Fitting a nanobody to a DUF1980 domain-containing protein

The surface this nanobody covers on its target, the DUF1980 domain-containing protein of Anaeromicropila herbilytica, brings together a helix, several strands and their neighboring loops. Much of it is aliphatic or aromatic, with acidic side chains on the helix and around a nearby turn.

Target sequence: MDSATAESNSVEEEEQSTEEQSALEGLDKNKKTIKVSDDNFYEWLDELYSNTSKYEGYQIQMKGFVYKDSTVMKKNEFALARMLMSCCVADLVPCGPLCTYDKAIDLKKDHWIIITGILHKGEYEGEVEPQIEIKSIKNAMKPKDEYIYPSGY

Starting nanobody: QVQLVESGGGLVQAGGSLRLSCAASGRPFIPYAMGWFRQAPGKEREIVGAITGIPGTTYYADSVRGRVTISRDYAQNTVYLQMNSLKPEDTAVYYCAADRLSGGRIIVREDEYAYWGQGTQVTVSS

The predicted pose of the binder on its target:
């Protein structure tokens, strides 16, 4: 440990040997399943974006609200989202993976649901992104800690 | 395609301050990791600083530490570089860069950024 001698920069360390030790909670590599909790929604979202191909074909379960924006989504699409709270309600930003679902038009926006679906490497405007093919949906209650916060906490 | 537009460059006297902005376009389902780079005439492009998507952790190069601050506005998908106590050697074209695949890590290598802006000129007169 050498932090006693200098002001620490938050410089990224190349620690590939420890990546498996930092695997996110809810991952089952043998069953190829992911169960996302309220506590690690963003961390999973970040992991899915960072390593999209790694999780191709995995079954995922997540809780979020139905976010719809017809300017960037088709009628069979929605995002399973949570709001990023950076300052106040006026600064809320929806974050979450895109989902495909034949009955998406019947989903009421802003309702909280739990989805189960299959992860695929998808594309939006030429960029790779994770997308979820919905297999089942059930209603859910809004969690106590519904927001994503920028600060590490 | 993600587009990055820098703004806020210009001419400033030594000792002065300047705030650069970098606005990202697109469907932002996850905040981008962002970096600021600069290239002075006849020099190689170098990192100025970086910020993660969430939690927004910052890094600053030693040459500018204490004189610059990176902040972001998640709602506007914009990152700022506040530069103070500017010196003539800070004269350069300043570029912003972004990557969706940050993993919450600070990215300092320019070859790890997927998207780049066109740059904005900062000139510090003595």
């Amino acid at each position: 440990m050498d932090s006693a001698t200098a002001e620490s920069n938050s410089v990224e360390e190349e620690e590939q040997s420890t990546e498996e030790q930092s695997a996110l909670e809810g991952l089952d590599k043998n069953k190829k399943t992911i169960k996302v909790s309220d506590d690690n929604f963003y961390e999973w979202l970040d992991e899915l974006y960072s390593n999209t191909s790694k999780y191709e074909g995995y079954q995922i379960q997540m809780k979020g609200f139905v976010y719809k924006d017809s300017t960037v989504m088709k009628k069979n699409e929605f995002a399973l989202a949570r709001m990023l709270m950076s300052c106040c309600v006026a600064d809320l930003v929806p974050c979450g993976p895109l989902c495909t679902y034949d009955k998406a038009i019947d989903l009421k926006k802003d309702h909280w649901i739990i989805i189960t679906g299959i992860l695929h490497k998808g594309e939006y405007e030429g960029e790779v992104e994770p997308q979820i093919e919905i297999k089942s949906i059930k209603n859910a209650m809004k969690p106590k800690d519904e927001y994503i916060y920028p600060s590490g906490y | 395609q993600v587009q990055l537009v820098e703004s806020g460059g210009g001419l400033v006297q030594a000792g002065g301050s300047l705030r650069l902005s970098c606005a990202a376009s697109g469907r932002p389902f996850i905040p981008y990791a962002m970096g600021w780079f600069r290239q002075a005439p006849g020099k190689e492009r170098e990192i100025v600083g970086a910020i993660t998507g969430i939690p927004g952790t910052t890094y600053y190069a030693d040459s500018v530490r204490g004189r610059v601050t990176i902040s972001r506005d998640y709602a506007q998908n914009t990152v700022y570089l506040q530069m103070n106590s500017l010196k003539p050697e800070d004269t350069a074209v300043y570029y912003c860069a972004a990557d969706r695949l940050s993993g919450g890590r600070i990215i300092v290598r320019e070859d790890e950024y997927a998207y780049w802006g066109q740059g904005t000129q900062v000139t510090v007169s003595s």

Residues are numbered sequentially along each chain, not by an antibody scheme. At the start, the binder's first complementarity-determining loop (CDR1) reaches from target V72 and M73 to the helix bearing Y42 and Y49. CDR2 meets target L84 and P150, while CDR3 touches the helix and target E127 and E129. All structures and binding effects described here are computed estimates that have not been tested by experiment. Each candidate is made from, and compared with, the best design so far, called the parent.

Candidate 1. The binder bearing I54F in CDR2 and L101K, G103L and A114H in CDR3 is predicted to outperform the parent. In a shifted pose, F54 extends the reach of the old isoleucine to target M85, S86 and V93. L103 supplies a side chain against target Y42, L45, D46 and L84, K101 hydrogen-bonds through its backbone to target S50, and H114 gains contact with target G126 and E127. Fuller coverage plausibly helps, but this comparison cannot divide the credit. All four mutations are carried forward.

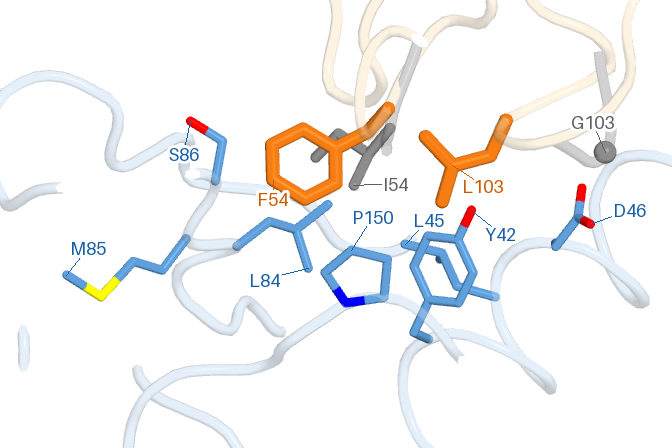
I54F and G103L near target Y42, D46, L84 and P150, with the old binder laid onto the new pose, old side chains in gray, new ones in orange and target residues in blue. In every panel, a dashed line is a polar contact in that particular model; a bond that most other predictions lack is treated as absent in the text.

Candidate 2. Against the parent, D99W in CDR3 likely loses on predicted binding. Binder D99 sits near target E127, so removing its negative charge might seem useful. However, tryptophan finds no stable contact, and neighboring binder R100 loses a backbone hydrogen bond to target E127. Disturbing the loop may cost more than relieving the repulsion saves.

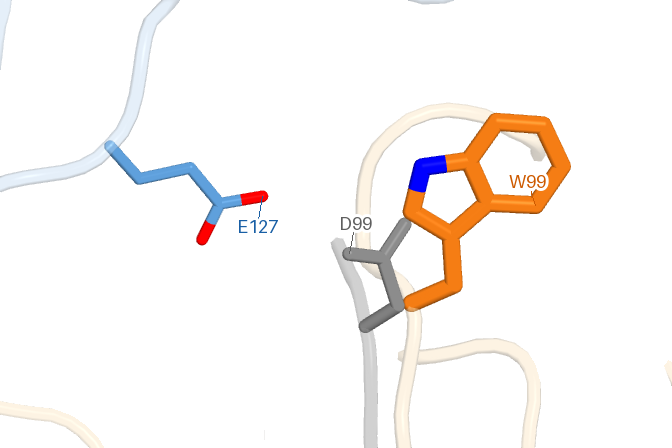
D99W beside target E127.

Candidate 3. The P55S variant, altered in CDR2, shows reduced binding in the model. Proline rests against target P150, whereas serine makes a backbone hydrogen bond to target Y42. Binder F54 loses its own bond to Y42 and trades target M85 for L45 and C95. The rigid proline may help position its aromatic neighbor.

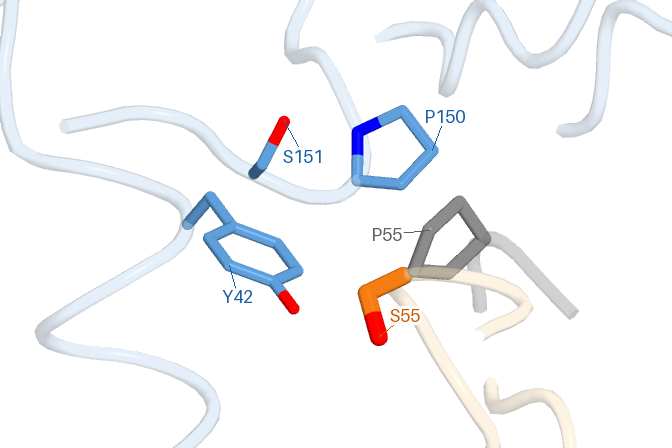
P55S with target Y42, P150 and S151.

Candidate 4. P55H with L103M is predicted to be an impairment. H55 touches target Y42, P150 and S151, but the pose shifts and binder F54 leaves target M85, S86 and P150. M103 keeps the backbone bond to target D46 while exchanging leucine's broad packing for target Y49. Either mutation could be responsible, although losing proline again coincides with altered contacts at F54.

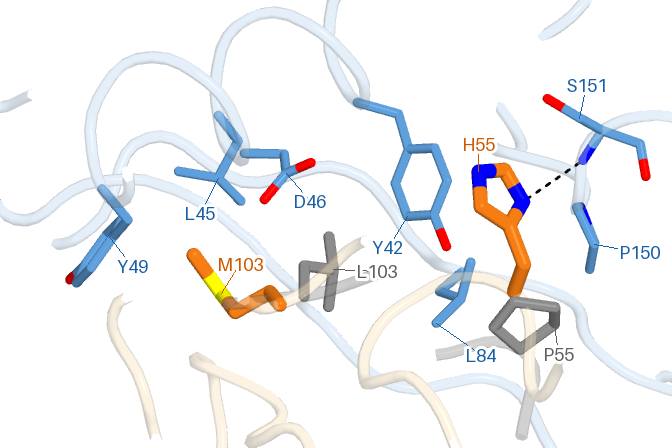
P55H and L103M among target Y42, D46, Y49, P150 and S151.

Candidate 5. Predicted affinity following F29D in CDR1 and Y115A in CDR3 turns out far lower. In the parent, F29 lies against target V72, M73, L98 and Y124, and Y115 engages target E125 and E127. The candidate cannot be placed reliably on the target. Putting a carboxylate in a nonpolar patch is a plausible cause, but the loss of tyrosine may also matter.

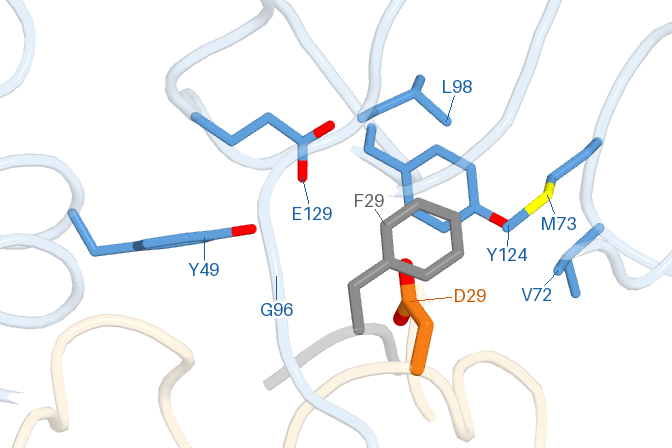
F29D, laid onto the earlier design's pose, near target V72, M73, L98 and Y124.

Candidate 6. I30R, applied to CDR1, is expected to yield a looser binder. Both side chains touch target Y49, so arginine introduces a charge without gaining a salt bridge. Binder R100 also loses its backbone bond to target E127. A compact nonpolar residue appears better suited to this face of the helix.

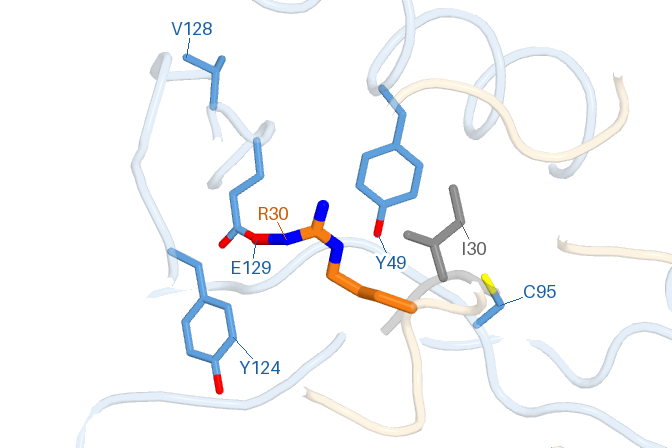
I30R near target Y49, C95, Y124 and E129.

Candidate 7. The binder bearing F54I is predicted to underperform the parent. This reversion isolates one mutation from candidate 1. Isoleucine keeps the backbone bond to target Y42 and touches Y42, L84 and C95, but no longer reaches target M85, S86, V93 or P150. The broader phenyl ring probably covers this patch better, and F54 stays.

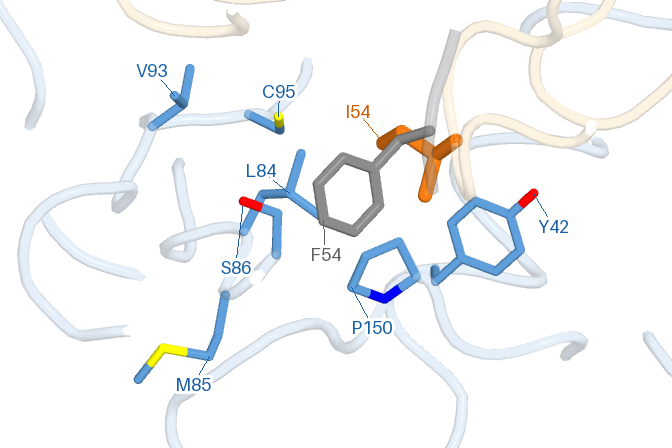
F54I with target Y42, L84, M85, S86, V93 and P150.

Candidate 8. Against the parent, P31K in CDR1 loses heavily on predicted binding. Proline nestles against target V93 and C95, and the lysine variant has no dependable binding arrangement. A long, charged side chain probably suits this nonpolar spot poorly, and the loop may also miss proline's restraint on its backbone.

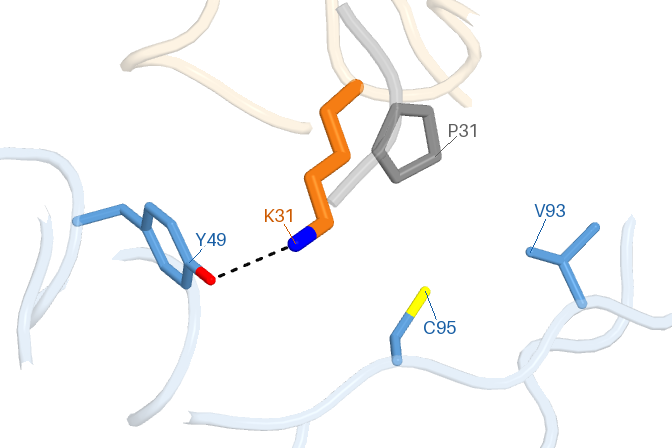
P31K near target Y49, V93 and C95.

Candidate 9. The variant with P28L and F29L in CDR1 shows improved binding in the model. L28 only grazes target P94, where proline had no lasting contact. L29 retains the backbone bond to target G96 and contact with L98, but gives up target V72, M73 and Y124. Meanwhile, binder R27 gains contact with target L98 and a backbone bond to Y124. The direct contacts do not explain the gain, which may reflect a better-seated loop. Both mutations enter the parent.

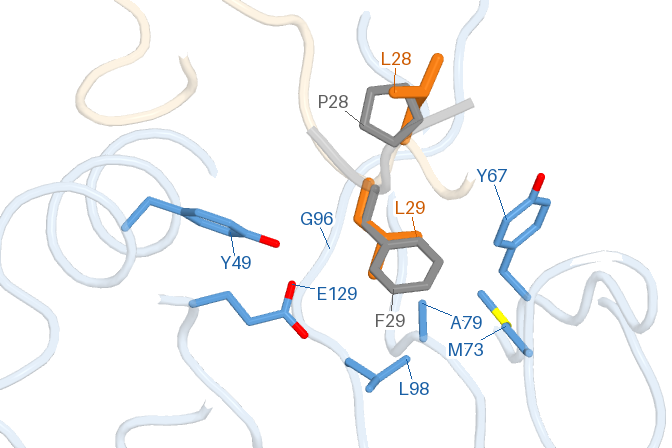
P28L and F29L with target M73, A79, G96 and L98.

Candidate 10. I30Q is a probable impairment by computation. Glutamine adds a hydrogen bond to target Y49 but drops isoleucine's contact with target L45, and binder L103 loses its backbone bond to target D46. As with arginine, a polar replacement seems a poor exchange for nonpolar packing here.

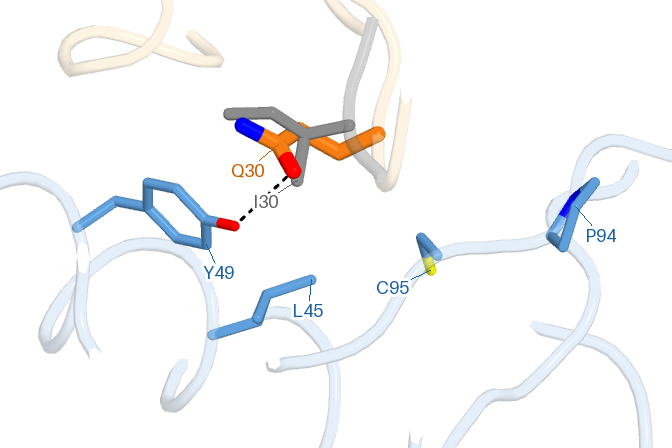
I30Q beside target L45, Y49, P94 and C95.

Candidate 11. Predicted affinity following L29F and F54L turns out far lower. F29 regains target M73, while binder R27 loses the contacts it acquired in candidate 9. L54 lacks the ring's reach to target M85 and S86, as well as the backbone bond to target Y42. Both loops may suffer, but their shares cannot be separated.

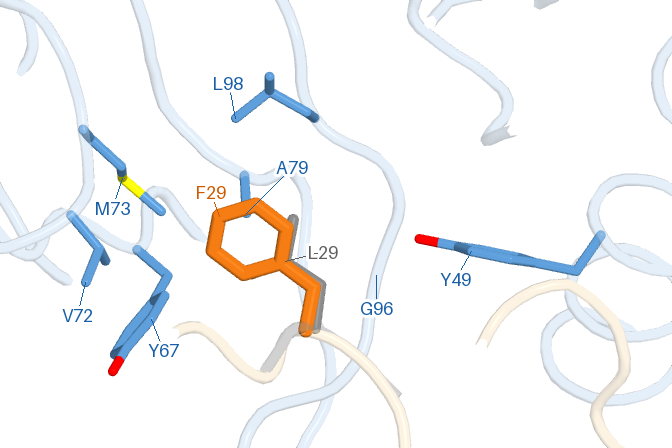
L29F among target V72, M73, G96 and L98.

Candidate 12. G26R, applied to CDR1, is expected to yield a looser binder. Glycine scarcely meets target V72, whereas arginine forms a salt bridge with target E125. However, binder Q1 loses its backbone bond to that glutamate, and binder R27 leaves target V72 and L98. The new charge pair apparently fails to repay what it displaces.

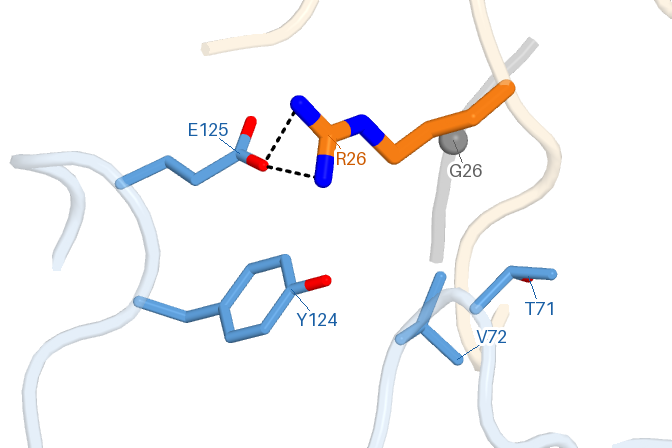
G26R near target V72, Y124 and E125.

Candidate 13. The binder bearing R27S and L29F in CDR1 and G104Y and R105E in CDR3 is predicted to fall far below the parent. No trustworthy model of the complex emerges. Serine cannot reproduce the salt bridge from binder R27 to target E129, and the CDR3 mutations add bulk and negative charge to a loop passing target D46. These are possible causes, none tested alone.

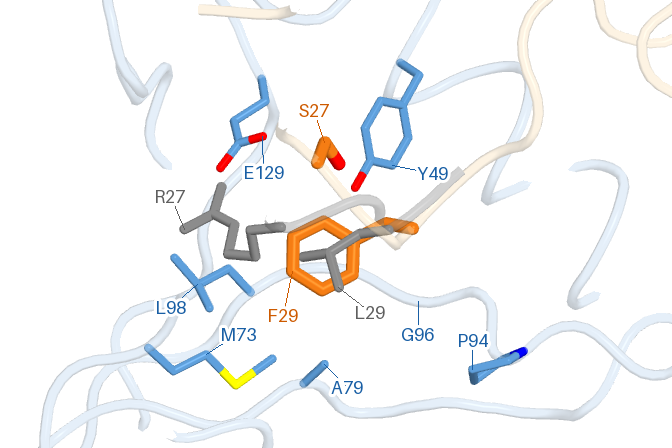
R27S and L29F with target M73, G96, L98 and E129.

Candidate 14. Against the parent, F54I with K101L likely ties on predicted binding. I54 again gives up target M85, S86 and P150. L101, like lysine, bonds through its backbone to target S50, and it adds contact with target V128. Since F54I alone is unfavorable in candidate 7, leucine may compensate, although the parent has also changed since then. Neither reversion is kept.

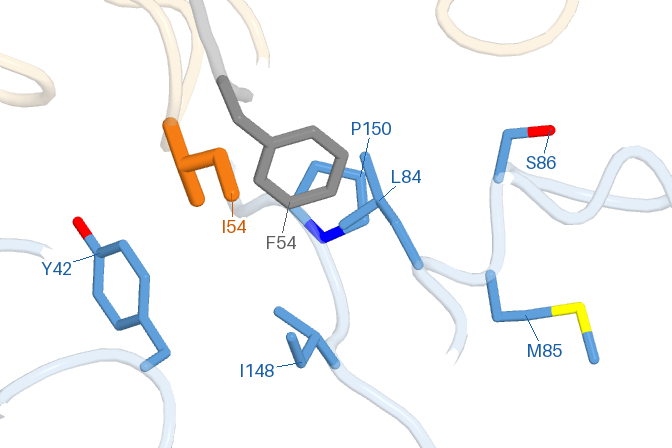
F54I near target Y42, L84, M85, S86 and P150.

Candidate 15. The G104S variant, altered in CDR3, shows improved binding in the model. Glycine only brushes target D46, while serine forms a hydrogen bond to it. A small hydroxyl group is a natural partner for a carboxylate and may steady the loop against the helix. Binder L103 also regains target L45, and binder P31 and F54 reach target V93, although R27 loses its backbone bond to target Y124. G104S is carried forward.

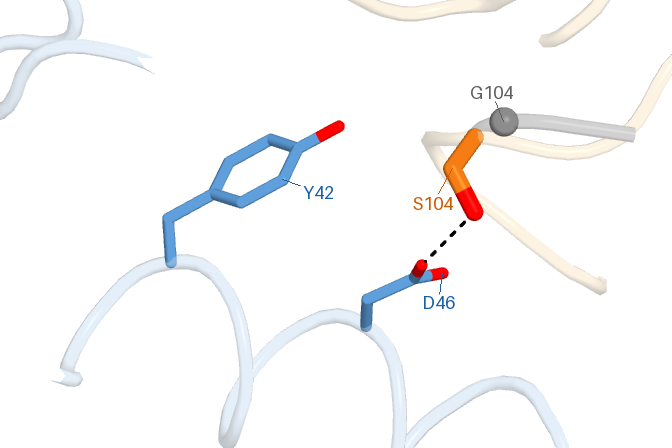
G104S beside target Y42 and D46.

Candidate 16. R27N with P55L is predicted to be a severe impairment. The parent's R27 lies along target V72 and Y124 and pairs with target E129, a role for which asparagine lacks both length and charge. P55 makes only glancing contact but may shape CDR2. The candidate's placement is too uncertain to show which loss matters more.

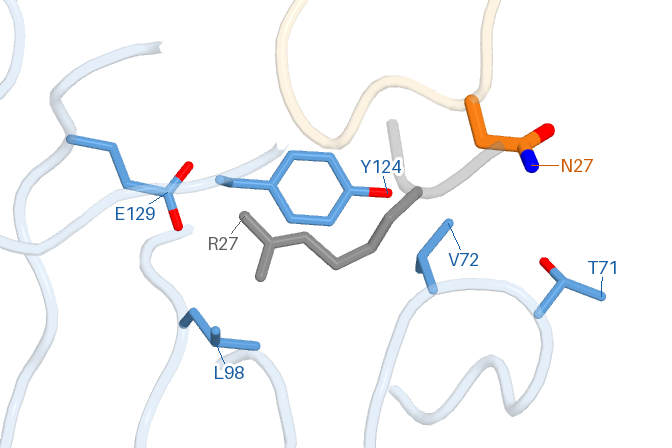
R27N near target V72, L98, Y124 and E129.

Candidate 17. Predicted affinity following L29F, I30V, P31D and Y115F turns out far lower. F29 loses leucine's hold on target G96 and L98, V30 moves from the target helix to V93, and D31 abandons proline's contacts with target V93 and C95. F115 still touches target E125 but lacks tyrosine's hydrogen bond. Displacement of CDR1 is a likely explanation, though no single mutation can be blamed. The parent stands.

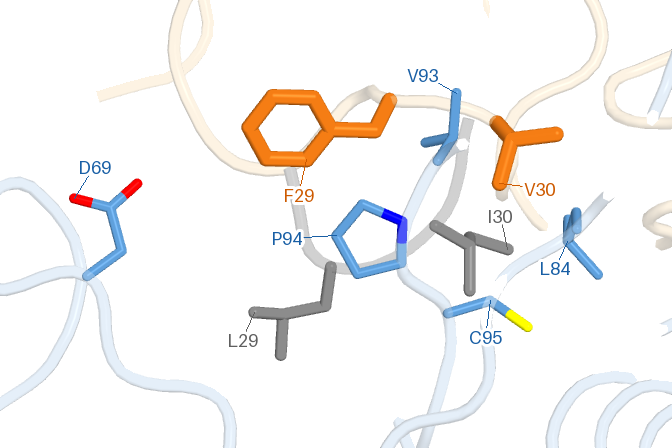
L29F and I30V near target L84, V93, P94 and C95, with the old binder laid onto the new pose.

The best design overall is candidate 15, which carries P28L, F29L, I54F, L101K, G103L, G104S and A114H. It is predicted to bind far better than the starting nanobody, and its interface is modeled with confidence.

Final sequence: QVQLVESGGGLVQAGGSLRLSCAASGRLLIPYAMGWFRQAPGKEREIVGAITGFPGTTYYADSVRGRVTISRDYAQNTVYLQMNSLKPEDTAVYYCAADRKSLSRIIVREDEYHYWGQGTQVTVSS

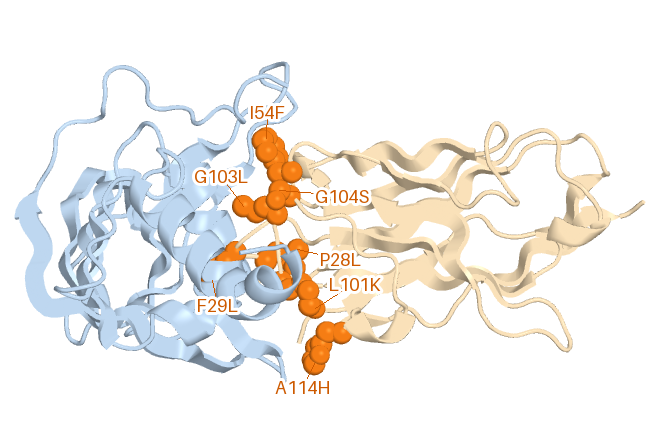
The whole final complex, with the target in pale blue, the binder in pale orange and side chains that differ from the start as orange spheres.

For this target, the predictions favor nonpolar side chains over the hydrophobic patches and polar partners for the acidic residues. In CDR1, that means L29 against target L98, I30 against target L45 and Y49, and P31 against target V93 and C95, with R27 reaching target E129. L29 is supported only together with L28. In CDR2, an aromatic ring at position 54 is favored over the patch around target L84, with proline beside it at 55.

In CDR3, the favored design sets L103 against the target helix and offers a small hydrogen-bond donor, S104, to target D46. Binder R100, H114 and Y115 engage the acidic stretch from target E125 to E129. Of the retained mutations, only those at 54 and 104 are supported by single changes, and lysine at 101 has no demonstrated advantage over leucine.

The predictions discourage charged or polar side chains at binder positions 29 to 31, most directly at 30 and 31, along with replacing P55 or adding bulky residues at 26 or 99. Shortening R27 also looks risky, although it is tested only in combination. A new hydrogen bond or salt bridge appears worthwhile only when the surrounding packing largely survives.